Student: This site mixes a greasy helix face with polar loops and several basic side chains. How does a binder cover the hydrocarbon without stranding charges? The target is a putative secreted protein from the tick Ixodes ricinus.

Target: MARFIRVVLVILLAYQYADVVNGAADENSLPEFVKNKRDLFGKLKEICYKEYNTRVVASPDLRNCRVTCATGLFHGLFGSGSTVSLKSHEPCDNDAYCDKGQCVYFA

Starting minibinder: NILKELLKNPEFRKELREQIKILKIERSIVDKEIEELESQEEDSEEKKMAIDQLDKQQAVYTNVITFAEKLLN

Here is the predicted structure of the unmutated complex.
Amino acid sequence: MARFIRVVLVILLAYQYADVVNGAADENSLPEFVKNKRDLFGKLKEICYKEYNTRVVASPDLRNCRVTCATGLFHGLFGSGSTVSLKSHEPCDNDAYCDKGQCVYFA
Amino acid sequence: NILKELLKNPEFRKELREQIKILKIERSIVDKEIEELESQEEDSEEKKMAIDQLDKQQAVYTNVITFAEKLLN
Repeated sequence: MARFIRVVLVILLAYQYADVVNGAADENSLPEFVKNKRDLFGKLKEICYKEYNTRVVASPDLRNCRVTCATGLFHGLFGSGSTVSLKSHEPCDNDAYCDKGQCVYFA
Repeated sequence: NILKELLKNPEFRKELREQIKILKIERSIVDKEIEELESQEEDSEEKKMAIDQLDKQQAVYTNVITFAEKLLN
């Protein structure tokens, strides 16, 4: 019984690896108004790690002060239901940052 | 349906919980490898690629663990 369960889980791990590779965003997905894409993307990975224990970002959505973390199984589950609000002054537009999950413009 | 009947079996559920524990240990090992690489001052393309691969492996464990835990609920 335990060996059967282990074999199934190992097969699922292998299948899921391809799924994660195909669904992962990288720093180049960030818009041009972001000055240091590497630093911001690293912050997004840490947010996903803290909230959902995944270091893979599926989709940044800076304009709405949200990030979707790569969670869930099978092709149809990328990015679904694992969204985190950005609250720590992340850039969301030219001359704008995220405050309490909303994009706030400054003069 | 066969899965639903297995999930009612206490022995099957116990073994699935044990395998989830093993997966969590394996994920923690990947997390430690990431931490070790990140603690190095080197900033090479090889390091970035290694961390990227490990990030994906870590996420795979999380996805499978989460799925398996949902089966038990």

Tutor: That depends on the fit at each position. Every structure and outcome here is computed, not measured in an assay. Each mutant is compared with the parent sequence, the best binder so far.

Student: Does Leu16 to Phe with Glu26 to Ser bind better or worse?

Tutor: Worse, by prediction. Both sit on the binder's second helix. Phe packs against target Ile5, which Leu only grazes, but Ser loses the salt bridge to target Arg6, a plausible cost.

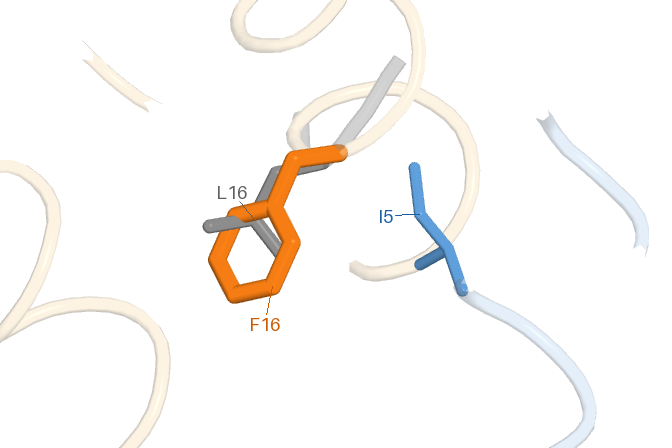
Leu16 to Phe beside target Ile5, with the old side chain gray, the new one orange and the target blue. These views use one predicted model apiece and draw its polar contacts as dashes; the text counts only contacts that most of the models share.

Student: With Glu15 to Arg and Lys48 to Glu, is the binder less sticky?

Tutor: No, about equally sticky in the model. Arg gives up Glu15's hold on target Met1 and Ala2, while Glu48, on the third helix, removes a like charge near target Arg38. The effects may cancel, or both be small.

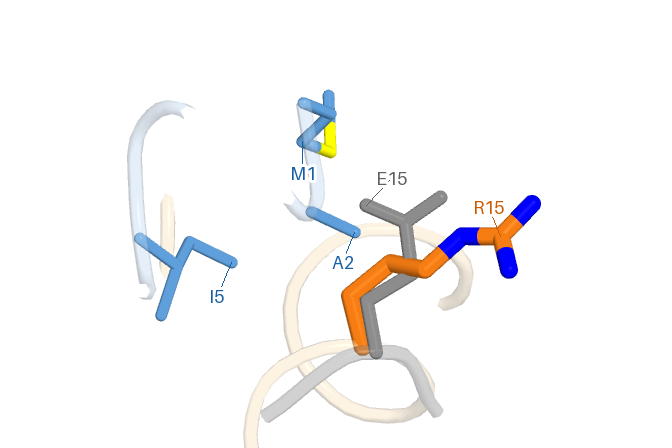
Glu15 to Arg near target Met1, Ala2 and Ile5.

Student: Would you keep Gln53 to Asp with Val64 to Trp?

Tutor: Drop it; predicted binding suffers. On the third helix, Asp hydrogen-bonds to target Tyr17, and Trp spreads beyond Val's patch of target Leu12 and Leu13. Yet binder Tyr61 loses target Leu13, so the bulky ring may disturb its neighbors.

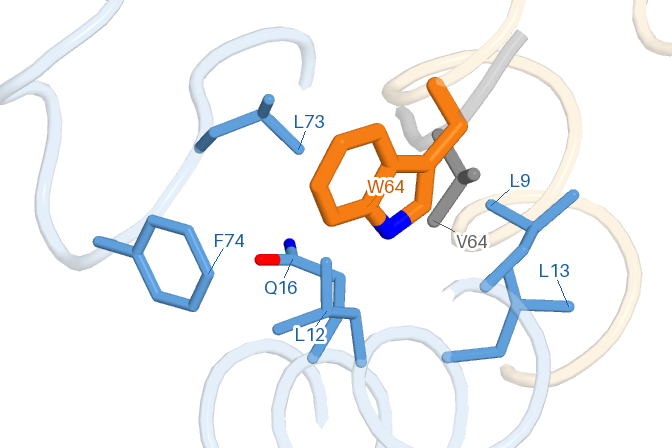
Val64 to Trp among target Leu9, Leu12, Leu13, Gln16, Leu73 and Phe74.

Student: Is Asp31 to Asn with Gln57 to Met better or worse?

Tutor: Better; predicted binding improves, and this becomes the parent sequence. On the second helix, Asn loses Asp's salt bridge to target Arg55 and hydrogen bond to target Tyr49. On the third, Met packs against target Tyr17, which Gln only brushes. That greasy contact may outweigh the losses, though neither edit is tested alone.

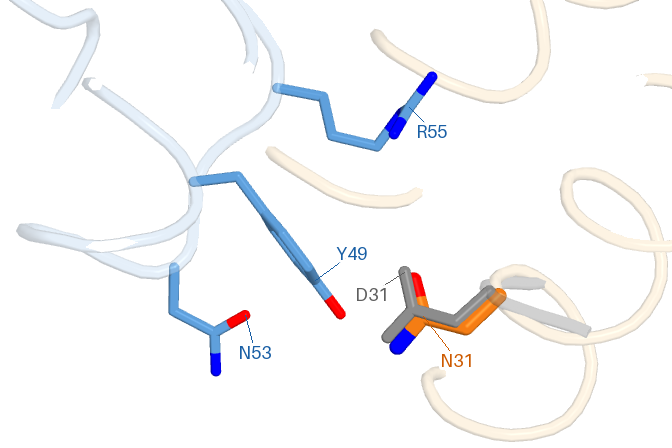
Asp31 to Asn near target Tyr49, Asn53 and Arg55.

Student: Do Val60 to Thr and Val64 to Leu make it less sticky?

Tutor: No, the prediction is about level. Along the third helix, Thr lets go of target Val20, while Leu trades target Gln16 for Leu9. These modest changes of shape seem tolerated together.

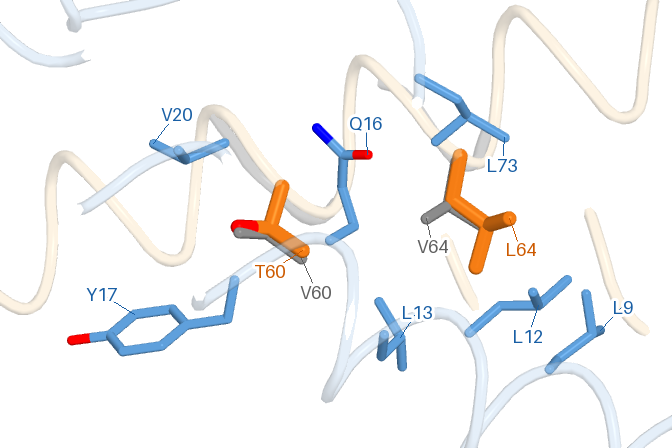
Val60 to Thr and Val64 to Leu facing target Leu9, Leu12, Leu13, Gln16, Tyr17 and Val20.

Student: Keep or drop Arg27 to Ser with Lys56 to Glu?

Tutor: Drop it; modelled binding weakens. Arg27, on the second helix, only skims target Asn53, and Ser has no stable contact. Lys56, on the third, lies across target Val20 and Val21, but Glu keeps only Val20. Lysine's longer hydrocarbon stem probably suits that surface better.

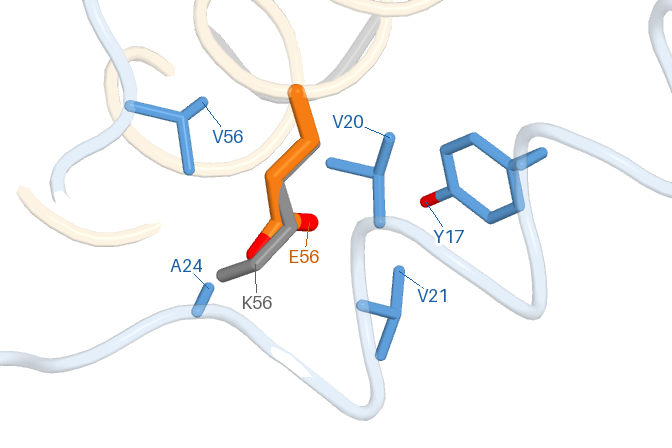
Lys56 to Glu near target Tyr17, Val20, Val21 and Val56.

Student: How does Gln58 to Met with Ala59 to Leu compare?

Tutor: It is predicted to bind about the same. Midway along the third helix, Met abandons Gln's hydrogen bonds to target Asn53 and Arg55. Leu extends Ala's contact with target Val56 to Val20 and Ala70, perhaps compensating.

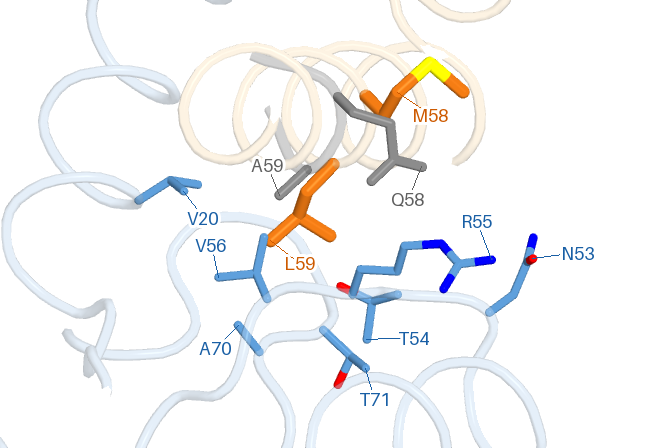
Gln58 to Met and Ala59 to Leu near target Val20, Asn53, Arg55, Val56 and Ala70.

Student: Is it less sticky with Glu26 to Ala and Ile34 to Lys?

Tutor: Yes, far less by prediction. The model cannot place this mutant reliably, so its contacts are unknown. Ala cannot pair with target Arg6, and Lys puts a positive charge where the second helix rests against target Arg55. Either could hurt.

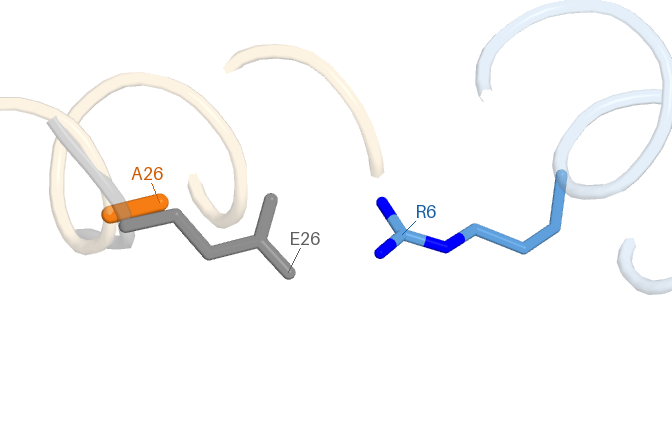
Glu26 to Ala near target Arg6, with the mutant laid onto the parent's pose.

Student: Would you keep Lys48 to Arg with Val60 to Ala?

Tutor: Keep it; predicted binding improves, making this the parent sequence. Unlike Lys, Arg packs against target Arg38, despite their like charges. Ala retains target Gln16 and Tyr17 but releases Leu13 and Val20. Binder Asn31 and Asn63 gain hydrogen bonds to target Arg55 and Gln16, respectively. The smaller residue may let the helix settle closer, but the credit could belong to either edit.

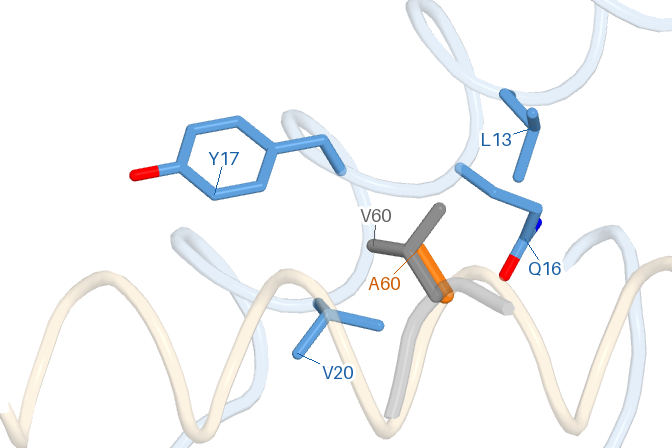
Val60 to Ala facing target Leu13, Gln16, Tyr17 and Val20.

Student: Better or worse with Glu15 to Asp and Lys56 to Glu?

Tutor: Worse; computed binding drops. The shorter Asp loses target Met1 and the hydrogen bond to the target's Ala2 backbone. Glu56 keeps target Tyr17, Val20 and Val21 but misses Val56, again covering less than Lys.

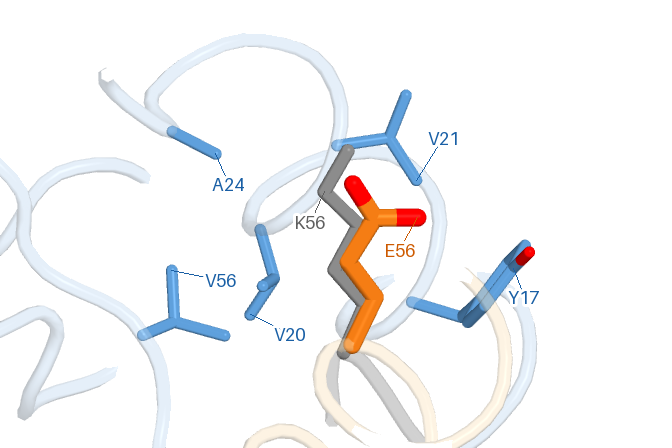
Lys56 to Glu beside target Tyr17, Val20, Val21 and Val56.

Student: Do Gln19 to Pro and Arg27 to Lys reduce stickiness?

Tutor: Yes, greatly, in the model. Gln19 spans target Ile5, Arg6 and Leu9, whereas Pro touches only Ile5. Proline lacks a backbone NH and may distort the second helix. Lys27, like Arg, hardly meets target Asn53.

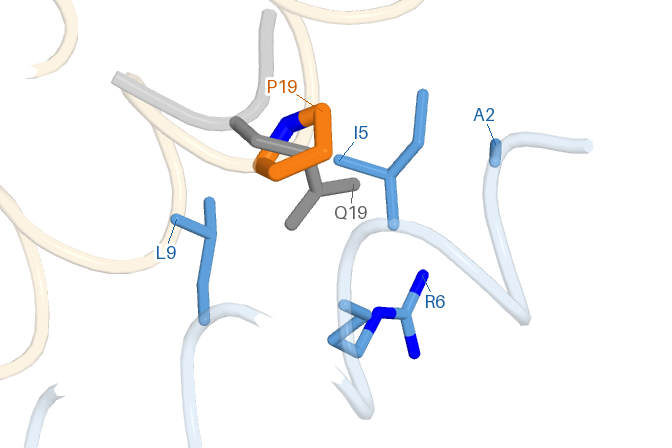
Gln19 to Pro near target Ala2, Ile5, Arg6 and Leu9.

Student: Keep or drop Leu16 to Asn with Ala59 to Glu?

Tutor: Drop it; predicted binding falls sharply. Glu hydrogen-bonds to target Thr54 but loses Ala's contact with target Val56, and brings charge into a greasy spot. Leu16 and Asn both scarcely reach the target, so any cost there may involve the binder's own packing.

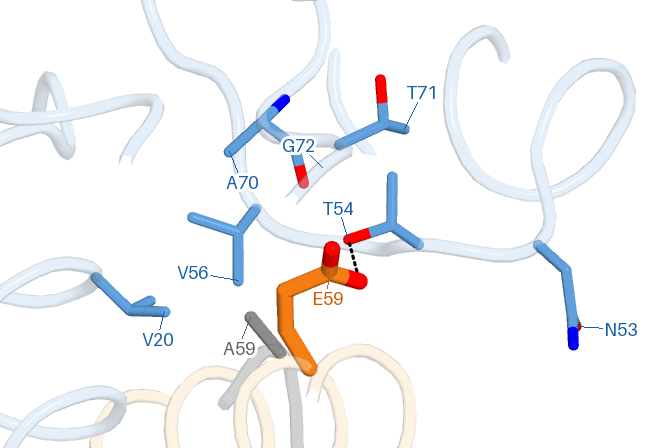
Ala59 to Glu near target Val20, Thr54 and Val56.

Student: Does Lys56 to Val with Ala59 to Val bind better or worse?

Tutor: Much worse, by prediction. Binder Val56 falls short of the target's Val56, while binder Val59 adds target Thr54. Binder Asn31 and Ile34 both lose target Arg55. Valine branches near the backbone and favors helices poorly, so two may unsettle this stretch.

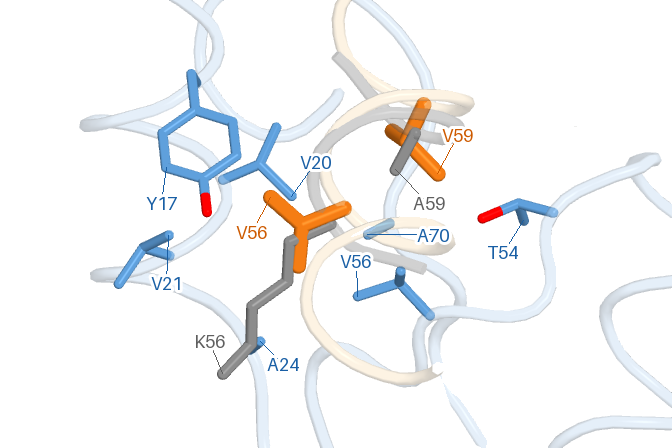
Lys56 to Val and Ala59 to Val near target Tyr17, Val20, Val21, Thr54 and Val56.

Student: Is it less sticky with Ala60 to Trp and Asn63 to Asp?

Tutor: Yes, predicted binding is far weaker, and no trustworthy pose emerges. Trp may not fit where Ala meets target Gln16 and Tyr17. Asp also lacks the amide hydrogens that Asn63 can offer the backbone of target Gly72.

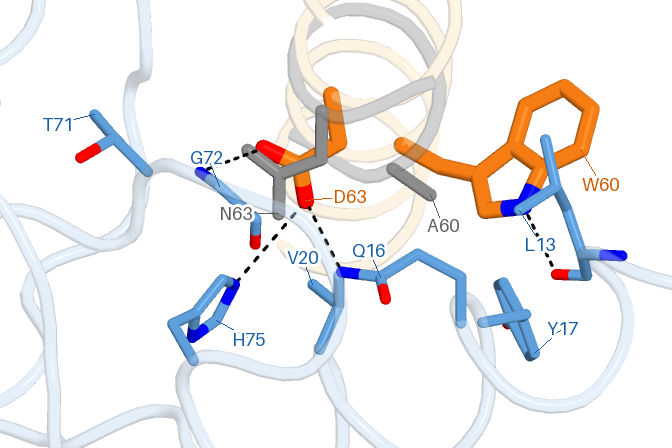
Ala60 to Trp and Asn63 to Asp near target Gln16, Tyr17, Thr71 and Gly72.

Student: Would you keep Glu26 to Met with Arg27 to Leu?

Tutor: Drop it; expected binding suffers. Neither greasy side chain finds a lasting partner, and the salt bridge to target Arg6 disappears. Each replacement of Glu26 accompanies a loss, suggesting that this charge pair matters, though it never changes alone.

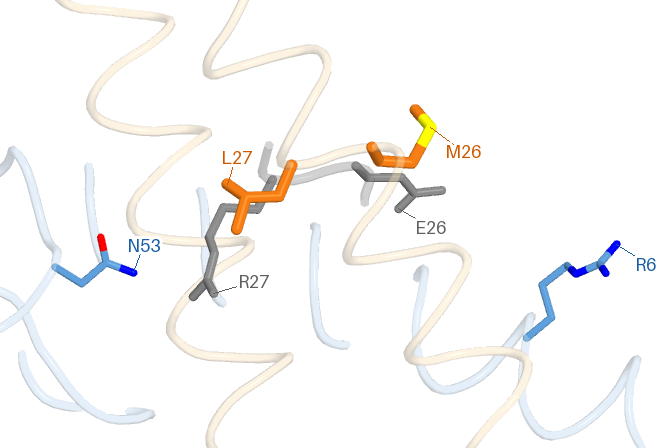
Glu26 to Met and Arg27 to Leu near target Arg6 and Asn53.

Student: Better or worse with Asn63 to Met and Phe67 to Asp?

Tutor: Far worse in the prediction. Late in the third helix, Met adds packing on target Val20 but forfeits hydrogen bonds to target Gln16 and Gly72. Phe covers target Leu12 and Leu73; Asp reaches only Leu73, probably leaving a charge poorly hydrated.

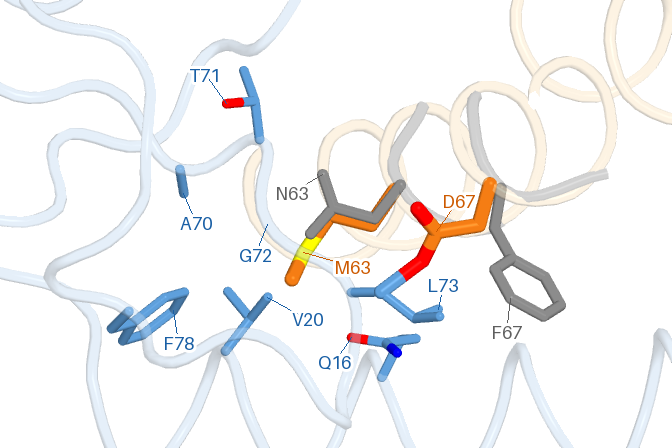
Asn63 to Met and Phe67 to Asp near target Gln16, Val20, Thr71, Gly72 and Leu73.

Student: Do Glu35 to Ala and Ala60 to Gln make it less sticky?

Tutor: Yes, much less, as modelled. Ala35, on the second helix, loses only a faint touch on target Arg55. Gln60 still meets target Gln16 and Tyr17, but binder Asn63 loses its hydrogen bond to that Gln16. Crowding is a reasonable guess.

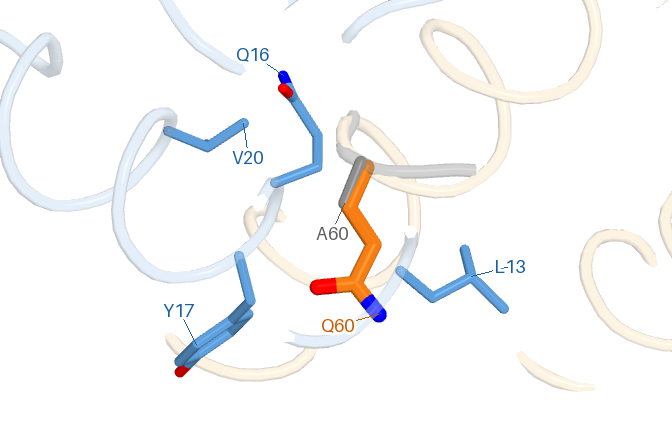
Ala60 to Gln facing target Leu13, Gln16, Tyr17 and Val20.

Student: Keep or drop Gln19 to Met with Lys70 to Pro?

Tutor: Drop it; predicted binding falls steeply. Met retains Gln's partners, target Ile5, Arg6 and Leu9, though binder Glu26 loses its bridge to Arg6. Neither Lys70 nor Pro steadily touches the target. The contacts explain little of so large a fall; proline may disrupt the third helix's end.

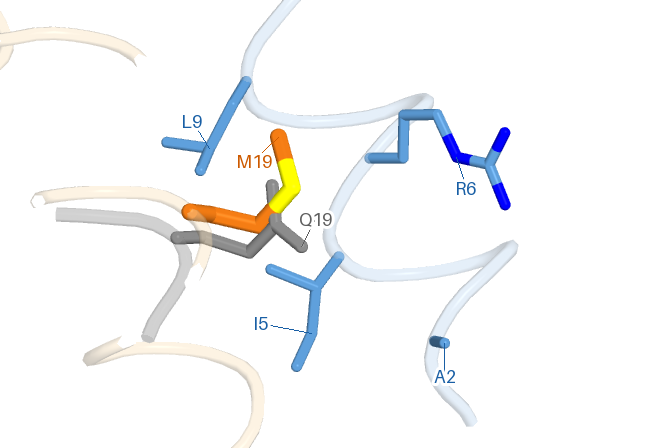
Gln19 to Met near target Ala2, Ile5, Arg6 and Leu9.

Student: Which design is best overall?

Tutor: The one carrying Asp31 to Asn, Gln57 to Met, Lys48 to Arg and Val60 to Ala. It is predicted to bind far better than the start, with a confidently modelled interface.

Final binder: NILKELLKNPEFRKELREQIKILKIERSIVNKEIEELESQEEDSEEKRMAIDQLDKMQAAYTNVITFAEKLLN

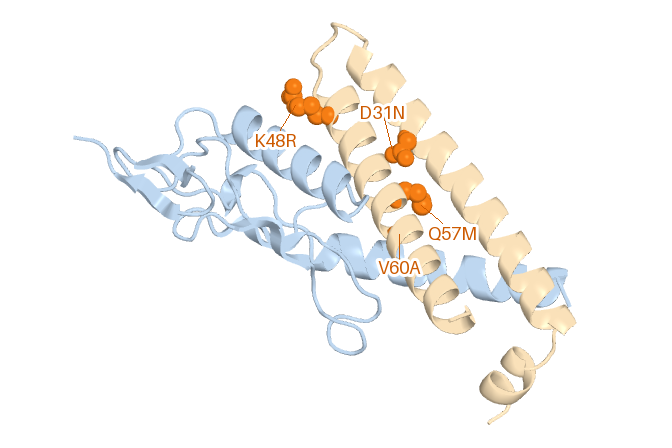
The final complex, with the target pale blue, the binder pale orange and side chains that differ from the start as orange spheres.

Student: So what does this target want?

Tutor: Paired edits leave individual roles uncertain, but the predictions favor hydrocarbon against the target's greasy helix: binder Met57 on Tyr17, the stem of binder Lys56 over Val20 and Val21, and binder Val64 and Phe67 around Leu12. They favor small residues at binder positions 59 and 60, although Leu59 is tolerated alongside Met58.

Among polar contacts, they favor an acid at binder position 26 for target Arg6, and binder Asn63 for target Gln16 and Gly72. The best design also sets binder Asn31 and Gln58 against target Tyr49 and Arg55, and binder Arg48 against target Arg38. The predictions disfavor Trp or Gln at binder position 60, Trp at 64, acids at 56, 59, 63 and 67, and proline within the helices.